# Notebook: mutations in a nanobody facing ribosomal protein L7Ae

The target was ribosomal protein L7Ae from *Shuttleworthia*, possibly one domain of it; proteins of this family are known for binding kinked RNA. The binder was a nanobody, which meets its target through three loops, CDR1, CDR2 and CDR3. Structures and outcomes alike were computed, the outcomes being judged from the modelled interfaces; nothing was measured.

Target sequence: MNRVLQFLGLCARGRHVQSGAFSVEKNVKRHRAALVVVAEDASENTKKDFRDMCSYYHTDLRIYGSKISIGHAIGQKMRAVVCVTDRKMAEALCQKIDAESTTE

Starting nanobody: QVQLVESGGGLVQPGGSLRLSCVDSRSISNVILANWYRQAPGKERELVAALILDTNPEYADSVKGRFTISRDNAKNTVYLQMRDLKPEDTAVYYCNLLDIETFEFTPWGQGTQVTVSS

Predicted starting complex, target first:
Amino acid sequence: MNRVLQFLGLCARGRHVQSGAFSVEKNVKRHRAALVVVAEDASENTKKDFRDMCSYYHTDLRIYGSKISIGHAIGQKMRAVVCVTDRKMAEALCQKIDAESTTE
Amino acid sequence: QVQLVESGGGLVQPGGSLRLSCVDSRSISNVILANWYRQAPGKERELVAALILDTNPEYADSVKGRFTISRDNAKNTVYLQMRDLKPEDTAVYYCNLLDIETFEFTPWGQGTQVTVSS
Repeated sequence: MNRVLQFLGLCARGRHVQSGAFSVEKNVKRHRAALVVVAEDASENTKKDFRDMCSYYHTDLRIYGSKISIGHAIGQKMRAVVCVTDRKMAEALCQKIDAESTTE
Repeated sequence: QVQLVESGGGLVQPGGSLRLSCVDSRSISNVILANWYRQAPGKERELVAALILDTNPEYADSVKGRFTISRDNAKNTVYLQMRDLKPEDTAVYYCNLLDIETFEFTPWGQGTQVTVSS
């Protein structure tokens, strides 16, 4: 499991992750989500819905990983959408995702 | 050069208490995960307690309810408060810390010996 997914798993162990489209939507709309992560293999409708929602609510969003890899990282089978609710952890996760993109 | 020092161990009778300390010469304000491990003679090192940020401690079943992990950023110290100690808690105790920026654990220190015997 790579460093991004290991860090996401740590966030989940700290109870700073919510998962599933319904729960993440609720947290975004209540300004409790500091970062939304959508799996790369999520449906195009899901990606569009959360991209639009996060833009409206001014919430950071990243497209990263797969439903299986995200699910596994947080102790679940599959998850298309998760959010990180702690601001410090969310910022660090963004930086790790962005650093991975520049080293590809 | 030693960056992390465990202390607070000693000889104690069953039912006794000890508080272990893990001190880093560097600031621990960037530490997101603190772990305490122990290793009894002839056994593998096992995780005893973990603290994620400063809010969600996790414990091995064998110590749950008896041990408490905490941290004091001002003193650059992570603690393991042990109560109701039992002979099976006898081990060398180690800590390691995970930094949020580097995402690397500290090297193992020398550990601190805890001996529980009558």

The site was a mostly helical surface of the target. Its greasy part included F7, L10, M89 and A92, with basic residues R3, R13, K88 and K96 around it and acidic E91 and D86 nearby. H16 and D86 sat in loops.

Each step changed the incumbent, the best design so far, and only a variant predicted to be better replaced it. The starting nanobody was the first incumbent. Its complex had no reliable predicted pose, so its residues could not be assigned contacts.

## S29E/E58D/L98V

These mutations put an acid in CDR1, shortened an acid in CDR2 and trimmed a greasy CDR3 side chain. What the old residues touched was unknown.

Adding S29E/E58D/L98V was predicted to make binding weaker, so the incumbent stayed. The variant had no dependable pose either, and no contacts explained the result.

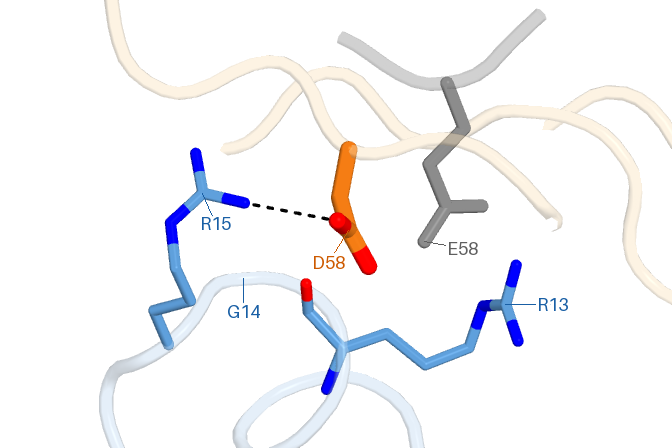
Close-up of E58D, with the old side chain gray, the new one orange, and the target's R13, G14 and R15 blue. Dashes in these pictures mark polar contacts in a single prediction; only those that persist from model to model count as bonds in the text.

## L33A/L53M/F103Y

L33 in CDR1 became a much smaller alanine, L53 in CDR2 a flexible methionine, and F103 in CDR3 gained a hydroxyl as tyrosine. The old contacts were still unresolved.

The way I saw it, L33A/L53M/F103Y was a predicted loss for binding, and the incumbent stayed. The new pose was unreliable too. Lost greasy surface at position 33 may have contributed, but the three changes could not be separated.

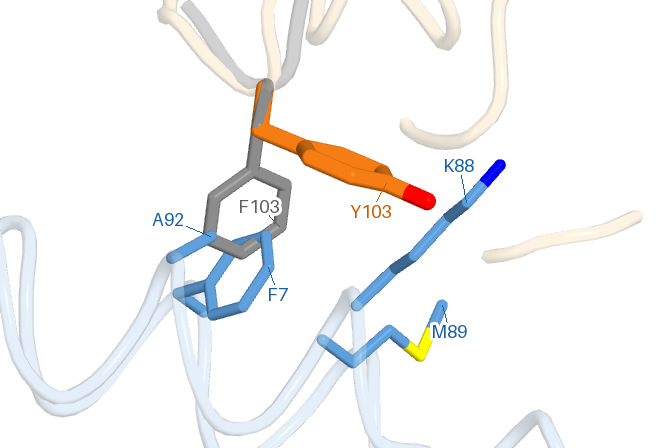
Close-up of F103Y, the old binder laid onto the new pose, with the target's F7, K88, M89 and A92.

## I32T/L98R

Two greasy residues turned polar: I32 in CDR1 became threonine and L98 in CDR3 became arginine. Neither had an assigned contact beforehand.

Against the target, the I32T/L98R form was predicted to perform worse than the incumbent, which was kept. No trustworthy contacts appeared. Adding a positive charge opposite a basic surface is one plausible reason.

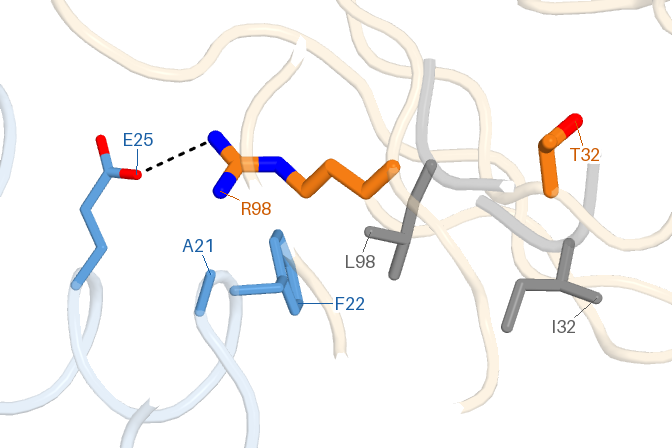
Close-up of L98R and I32T, the old binder laid onto the new pose, with the target's A21, F22 and E25.

## L33K/I52V/N56A

L33 in CDR1 became a charged lysine. In CDR2, I52 lost a little bulk and N56 lost its polar group. The incumbent's pose gave no contacts for any of them.

I tagged it L33K/I52V/N56A; the binder was now expected to bind the target less readily, and the incumbent stayed. With no firm pose, the cause remained open, though lysine's charge would suit a greasy contact poorly.

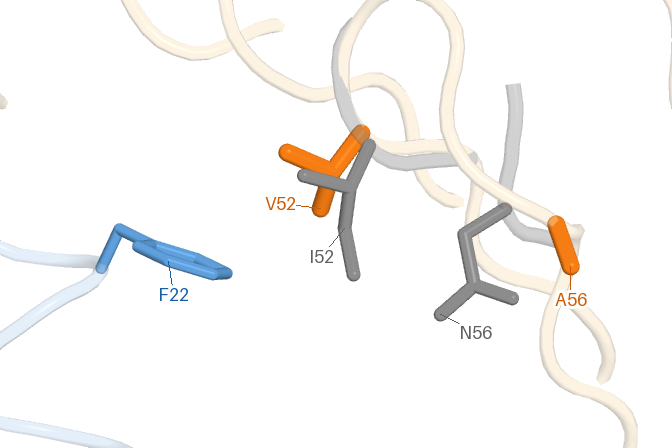
Close-up of I52V and N56A, the old binder laid onto the new pose, with the target's F22.

## S29N/L53I

Both changes were modest: a larger polar side chain at position 29 in CDR1, and a greasy side chain of different shape at position 53 in CDR2. Their earlier contacts were unknown.

Adding S29N/L53I was predicted to make binding weaker. The incumbent stayed, and no reliable contacts were available to explain why.

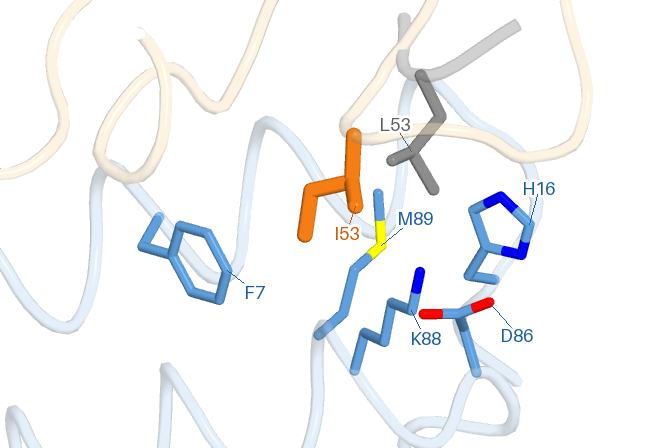
Close-up of L53I, with the target's F7, H16, D86, K88 and M89.

## S29I/L53I/E101R

Here S29 in CDR1 became greasy, L53 in CDR2 again became isoleucine, and E101 in CDR3 switched from negative to positive. None had a known partner on the target.

The way I saw it, S29I/L53I/E101R was a predicted loss for binding, so the incumbent was retained. The pose remained uncertain. The positive charge at position 101 may have been unwelcome near so many basic target residues.

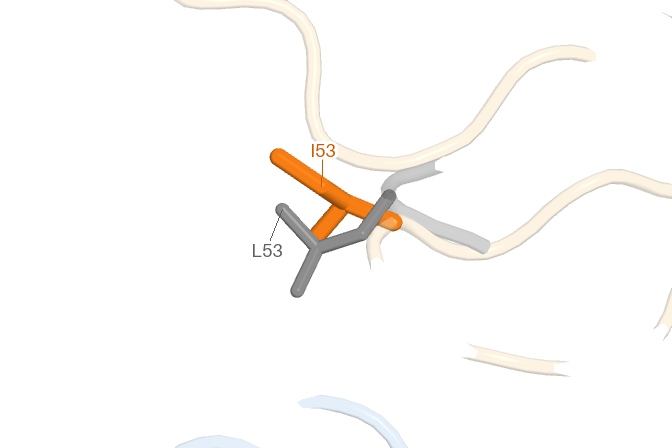
Close-up of L53I, the old binder laid onto the new pose, with no target residue close enough to be drawn.

## L33W/T102E/E104W

L33 in CDR1 became a bulky tryptophan. In CDR3, T102 gained a negative charge while E104 lost one to another tryptophan. The old contacts were undefined.

Against the target, the L33W/T102E/E104W form was predicted to perform worse than the incumbent, which remained in place. Its contacts could not be trusted. Too much bulk at position 33 is a possible reason, but not an isolated one.

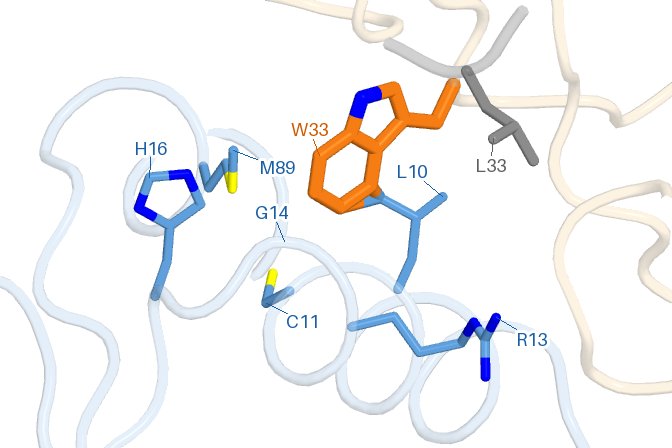
Close-up of L33W, with the target's L10, C11, R13, G14, H16 and M89.

## L33G/T102I/E104I

L33 lost its whole side chain, while T102 and E104 in CDR3 both became greasy isoleucines. No earlier contacts could be listed.

I tagged it L33G/T102I/E104I; the binder was now predicted to bind the target less readily, and the incumbent stayed. The model again gave no dependable pose. Losing greasy surface at position 33 may have hurt.

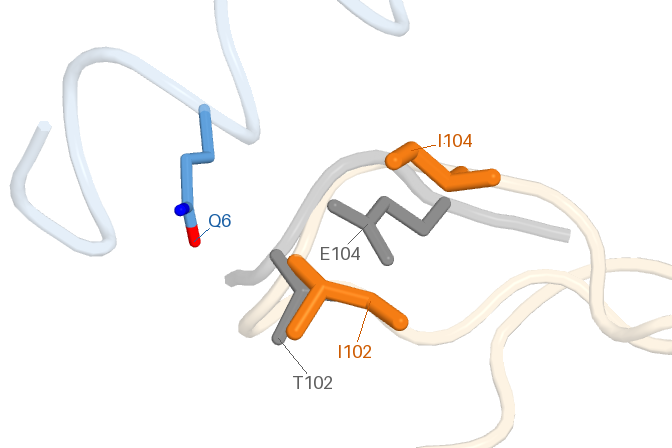
Close-up of T102I and E104I, the old binder laid onto the new pose, with the target's Q6.

## N56T/I100W

N56 in CDR2 became threonine, still small and polar, and I100 in CDR3 became a large aromatic tryptophan. Neither old residue had a resolved contact.

Adding N56T/I100W was predicted to make binding tighter, and this variant became the incumbent. It also had a confident pose. T56 sat against the target's G14, H16 and M89 and hydrogen-bonded to H16. W100 lay against R3, V4, F7 and K96, with its backbone hydrogen-bonded to R3. A small polar residue plausibly suited position 56, but the two mutations' shares were unknown.

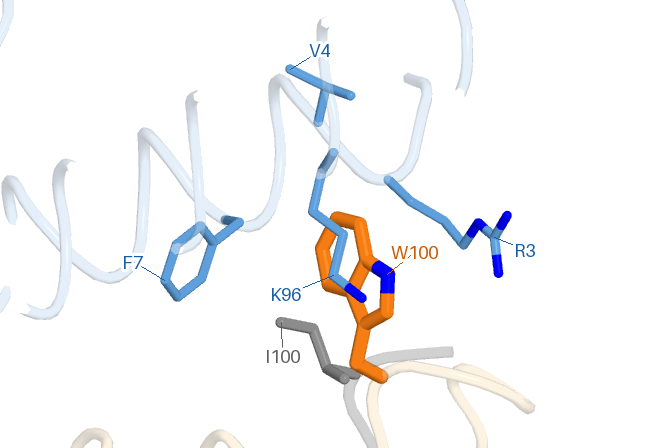
Close-up of I100W, the old binder laid onto the new pose, with the target's R3, V4, F7 and K96.

## D54W/T56F/F103Y

In the incumbent, D54 in CDR2 formed a salt bridge with the target's K88, T56 held the contacts just described, and F103 in CDR3 lay against R3 and Q6. The mutations replaced D54 and T56 with large aromatics and added a hydroxyl at 103.

The way I saw it, D54W/T56F/F103Y was a large predicted loss for binding, and the incumbent stayed. The confident pose disappeared. Removing D54's negative charge opposite K88 probably contributed.

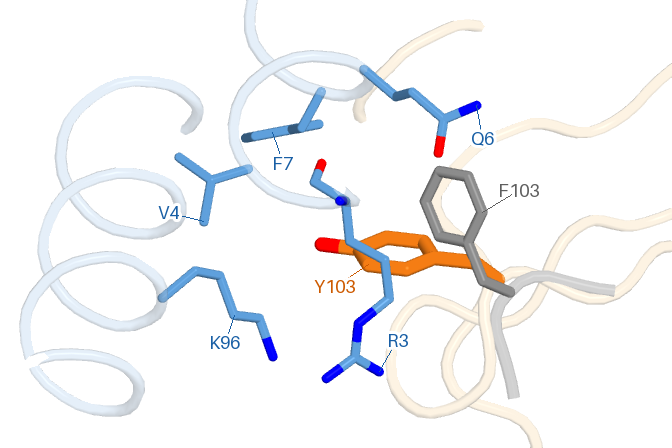
Close-up of F103Y, the variant laid onto the earlier design's pose, with the target's R3, V4, Q6, F7 and K96.

## I52L/E101T

I52 in CDR2 had rested against the target's L10 and M89. E101 in CDR3 had used its backbone to hydrogen-bond with R3. I52L rearranged a greasy side chain; E101T removed a charge.

Against the target, the I52L/E101T form was predicted to perform far worse than the incumbent, which was kept. No reliable contacts survived. E101's listed bond did not involve its side chain, so the contacts did not explain the size of the drop.

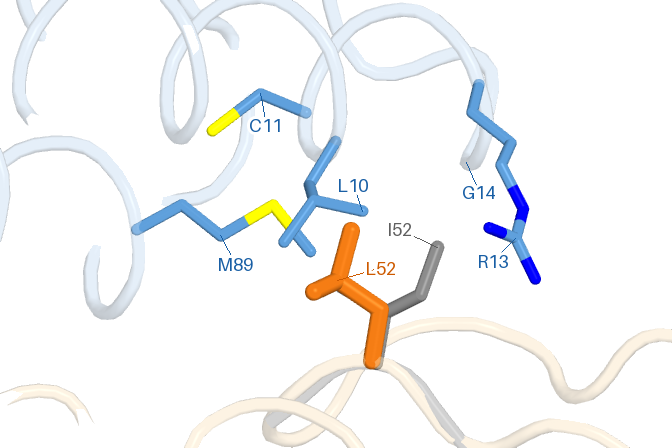
Close-up of I52L, the variant laid onto the earlier design's pose, with the target's L10, C11, R13, G14 and M89.

## I32L/E58D/E104R

I32 in CDR1 had touched the target's F7 and L10. E58 in CDR2 had paired with R13 through a salt bridge, while E104 in CDR3 had no lasting contact. The new residues were leucine, the shorter acid aspartate, and positively charged arginine.

I tagged it I32L/E58D/E104R; the binder was now predicted to bind the target far less readily, so the incumbent stayed. Its pose was no longer dependable. Aspartate's shorter reach toward R13 may have mattered.

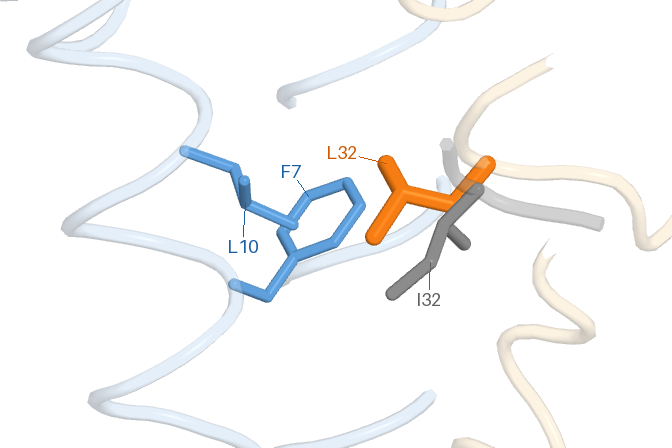
Close-up of I32L, with the target's F7 and L10.

## L53F/T55R/E58D

All three positions lay in CDR2. L53 had nestled against the target's F7 and M89, T55 against K88, and E58 had its salt bridge with R13. The mutations brought an aromatic ring, a positive charge and a shorter acid.

Adding L53F/T55R/E58D was predicted to make binding weaker, and the incumbent stayed. The contacts could no longer be placed with confidence. Arginine at 55 would plausibly repel K88, though this was not tested alone.

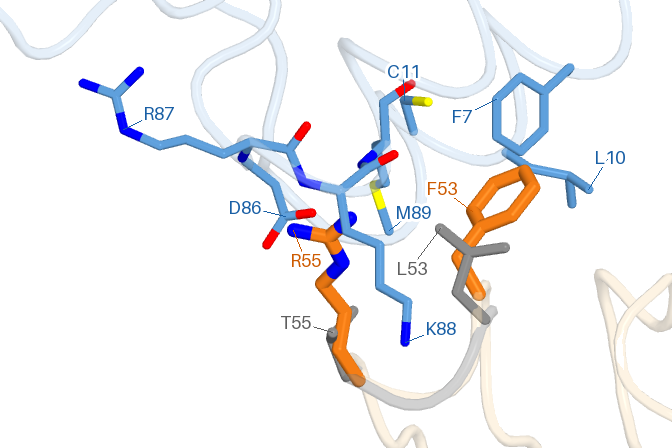
Close-up of L53F and T55R, the variant laid onto the earlier design's pose, with the target's F7, L10, C11, D86, R87, K88 and M89.

## S29N/W100I/E101W

S29 in CDR1 had no lasting contact. In CDR3, W100 had covered the target's R3, V4, F7 and K96 and made a backbone hydrogen bond to R3, as had E101. The mutations enlarged a polar residue, returned 100 to isoleucine and moved tryptophan to 101.

The way I saw it, S29N/W100I/E101W was a large predicted gain for binding, and it became the incumbent. The pose shifted. N29's backbone hydrogen-bonded to K88, as did unchanged N30. I100 settled against F7, K88 and A92, and W101 against E91, A92 and Q95; both made backbone hydrogen bonds to K96. I32 gained M89 and I52 gained G14, while I52 lost M89, L53 lost F7, and T56 lost its hydrogen bond to H16. Greasy and aromatic cover around A92 probably helped, but credit could not be divided.

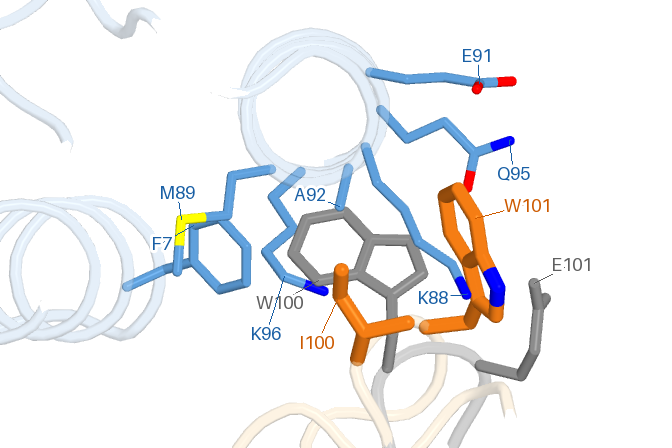
Close-up of W100I and E101W, the old binder laid onto the new pose, with the target's F7, K88, M89, E91, A92, Q95 and K96.

## I32V/L98V/F105N

I32 in CDR1 had touched the target's F7, L10 and M89. L98 in CDR3 had only a marginal contact with L10, and F105 had none that lasted. The mutations trimmed two greasy side chains and made 105 polar.

Against the target, the I32V/L98V/F105N form was predicted to perform better than the incumbent and replaced it. V32 kept only L10, while V98 and N105 had no lasting contact. Unchanged I100 gained M89. The contacts did not clearly explain the improvement.

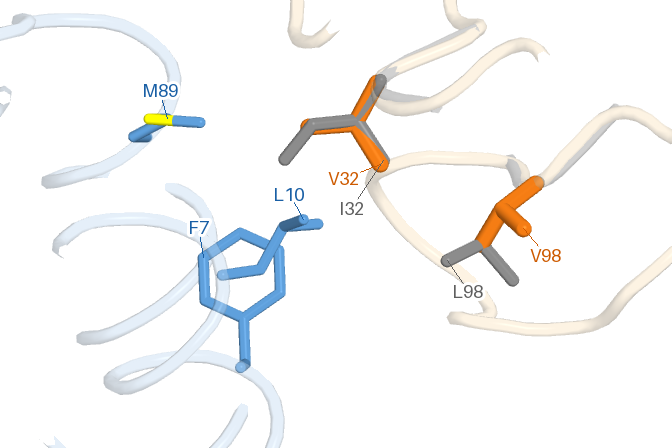
Close-up of I32V and L98V, with the target's F7, L10 and M89.

## L33F/L53V

L33 in CDR1 had lain against the target's L10, and L53 in CDR2 against H16, D86 and M89. One side chain grew into an aromatic; the other shrank.

I tagged it L33F/L53V; the binder was now predicted to bind the target far less readily, and the incumbent stayed. The confident pose was lost. Valine's smaller greasy surface may have covered M89 less well, but neither mutation was isolated.

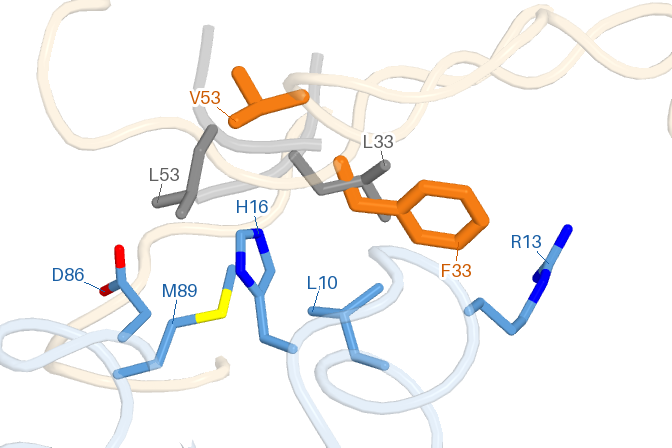
Close-up of L53V and L33F, with the target's L10, R13, H16, D86 and M89.

## The best design

The I32V/L98V/F105N variant finished as the best design, predicted to be far better than the start. Relative to that start it carried S29N, I32V, N56T, L98V, E101W and F105N; position 100 was isoleucine again.

Final nanobody: QVQLVESGGGLVQPGGSLRLSCVDSRSINNVVLANWYRQAPGKERELVAALILDTTPEYADSVKGRFTISRDNAKNTVYLQMRDLKPEDTAVYYCNLVDIWTFENTPWGQGTQVTVSS

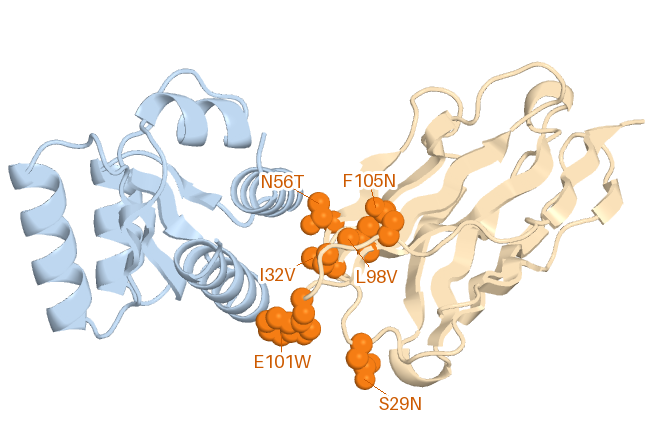
The whole final complex, with the target pale blue, the binder pale orange, and side chains that differ from the start as orange spheres.

## What this target wants from a binder

The predictions favored greasy CDR1 and CDR2 side chains over the target's helical surface. V32 and L33 met L10, I52 met L10, R13 and G14, and L53 met H16, D86 and M89. Every replacement tried at 33, 52 or 53 came in a losing combination, so keeping leucine, isoleucine and leucine there is the safer reading, not a proven rule. Position 32 accepted valine in a winning combination.

Around that core, small polar residues suited 55 and 56: T55 hydrogen-bonded to H16, and T56 to the backbone of G14. Alanine or phenylalanine at 56 and arginine at 55 appeared only in losing sets. E58 formed a salt bridge with R13, and each set containing its shorter relative, aspartate, lost.

In CDR3, the favored pattern was I100 beside F7, K88, M89 and A92, then W101 beside K88, E91 and A92. F103 covered R3, Q6, F7 and K96, while E104 formed a salt bridge with R3. Tyrosine at 103 and uncharged or positive residues at 104 came only with losses, though always alongside other changes.

The predictions therefore favor a fitted greasy centre, small polar contacts near H16 and G14, and acids facing R3 and R13. They advise against added positive charge near the basic residues and against assuming that more bulk is better.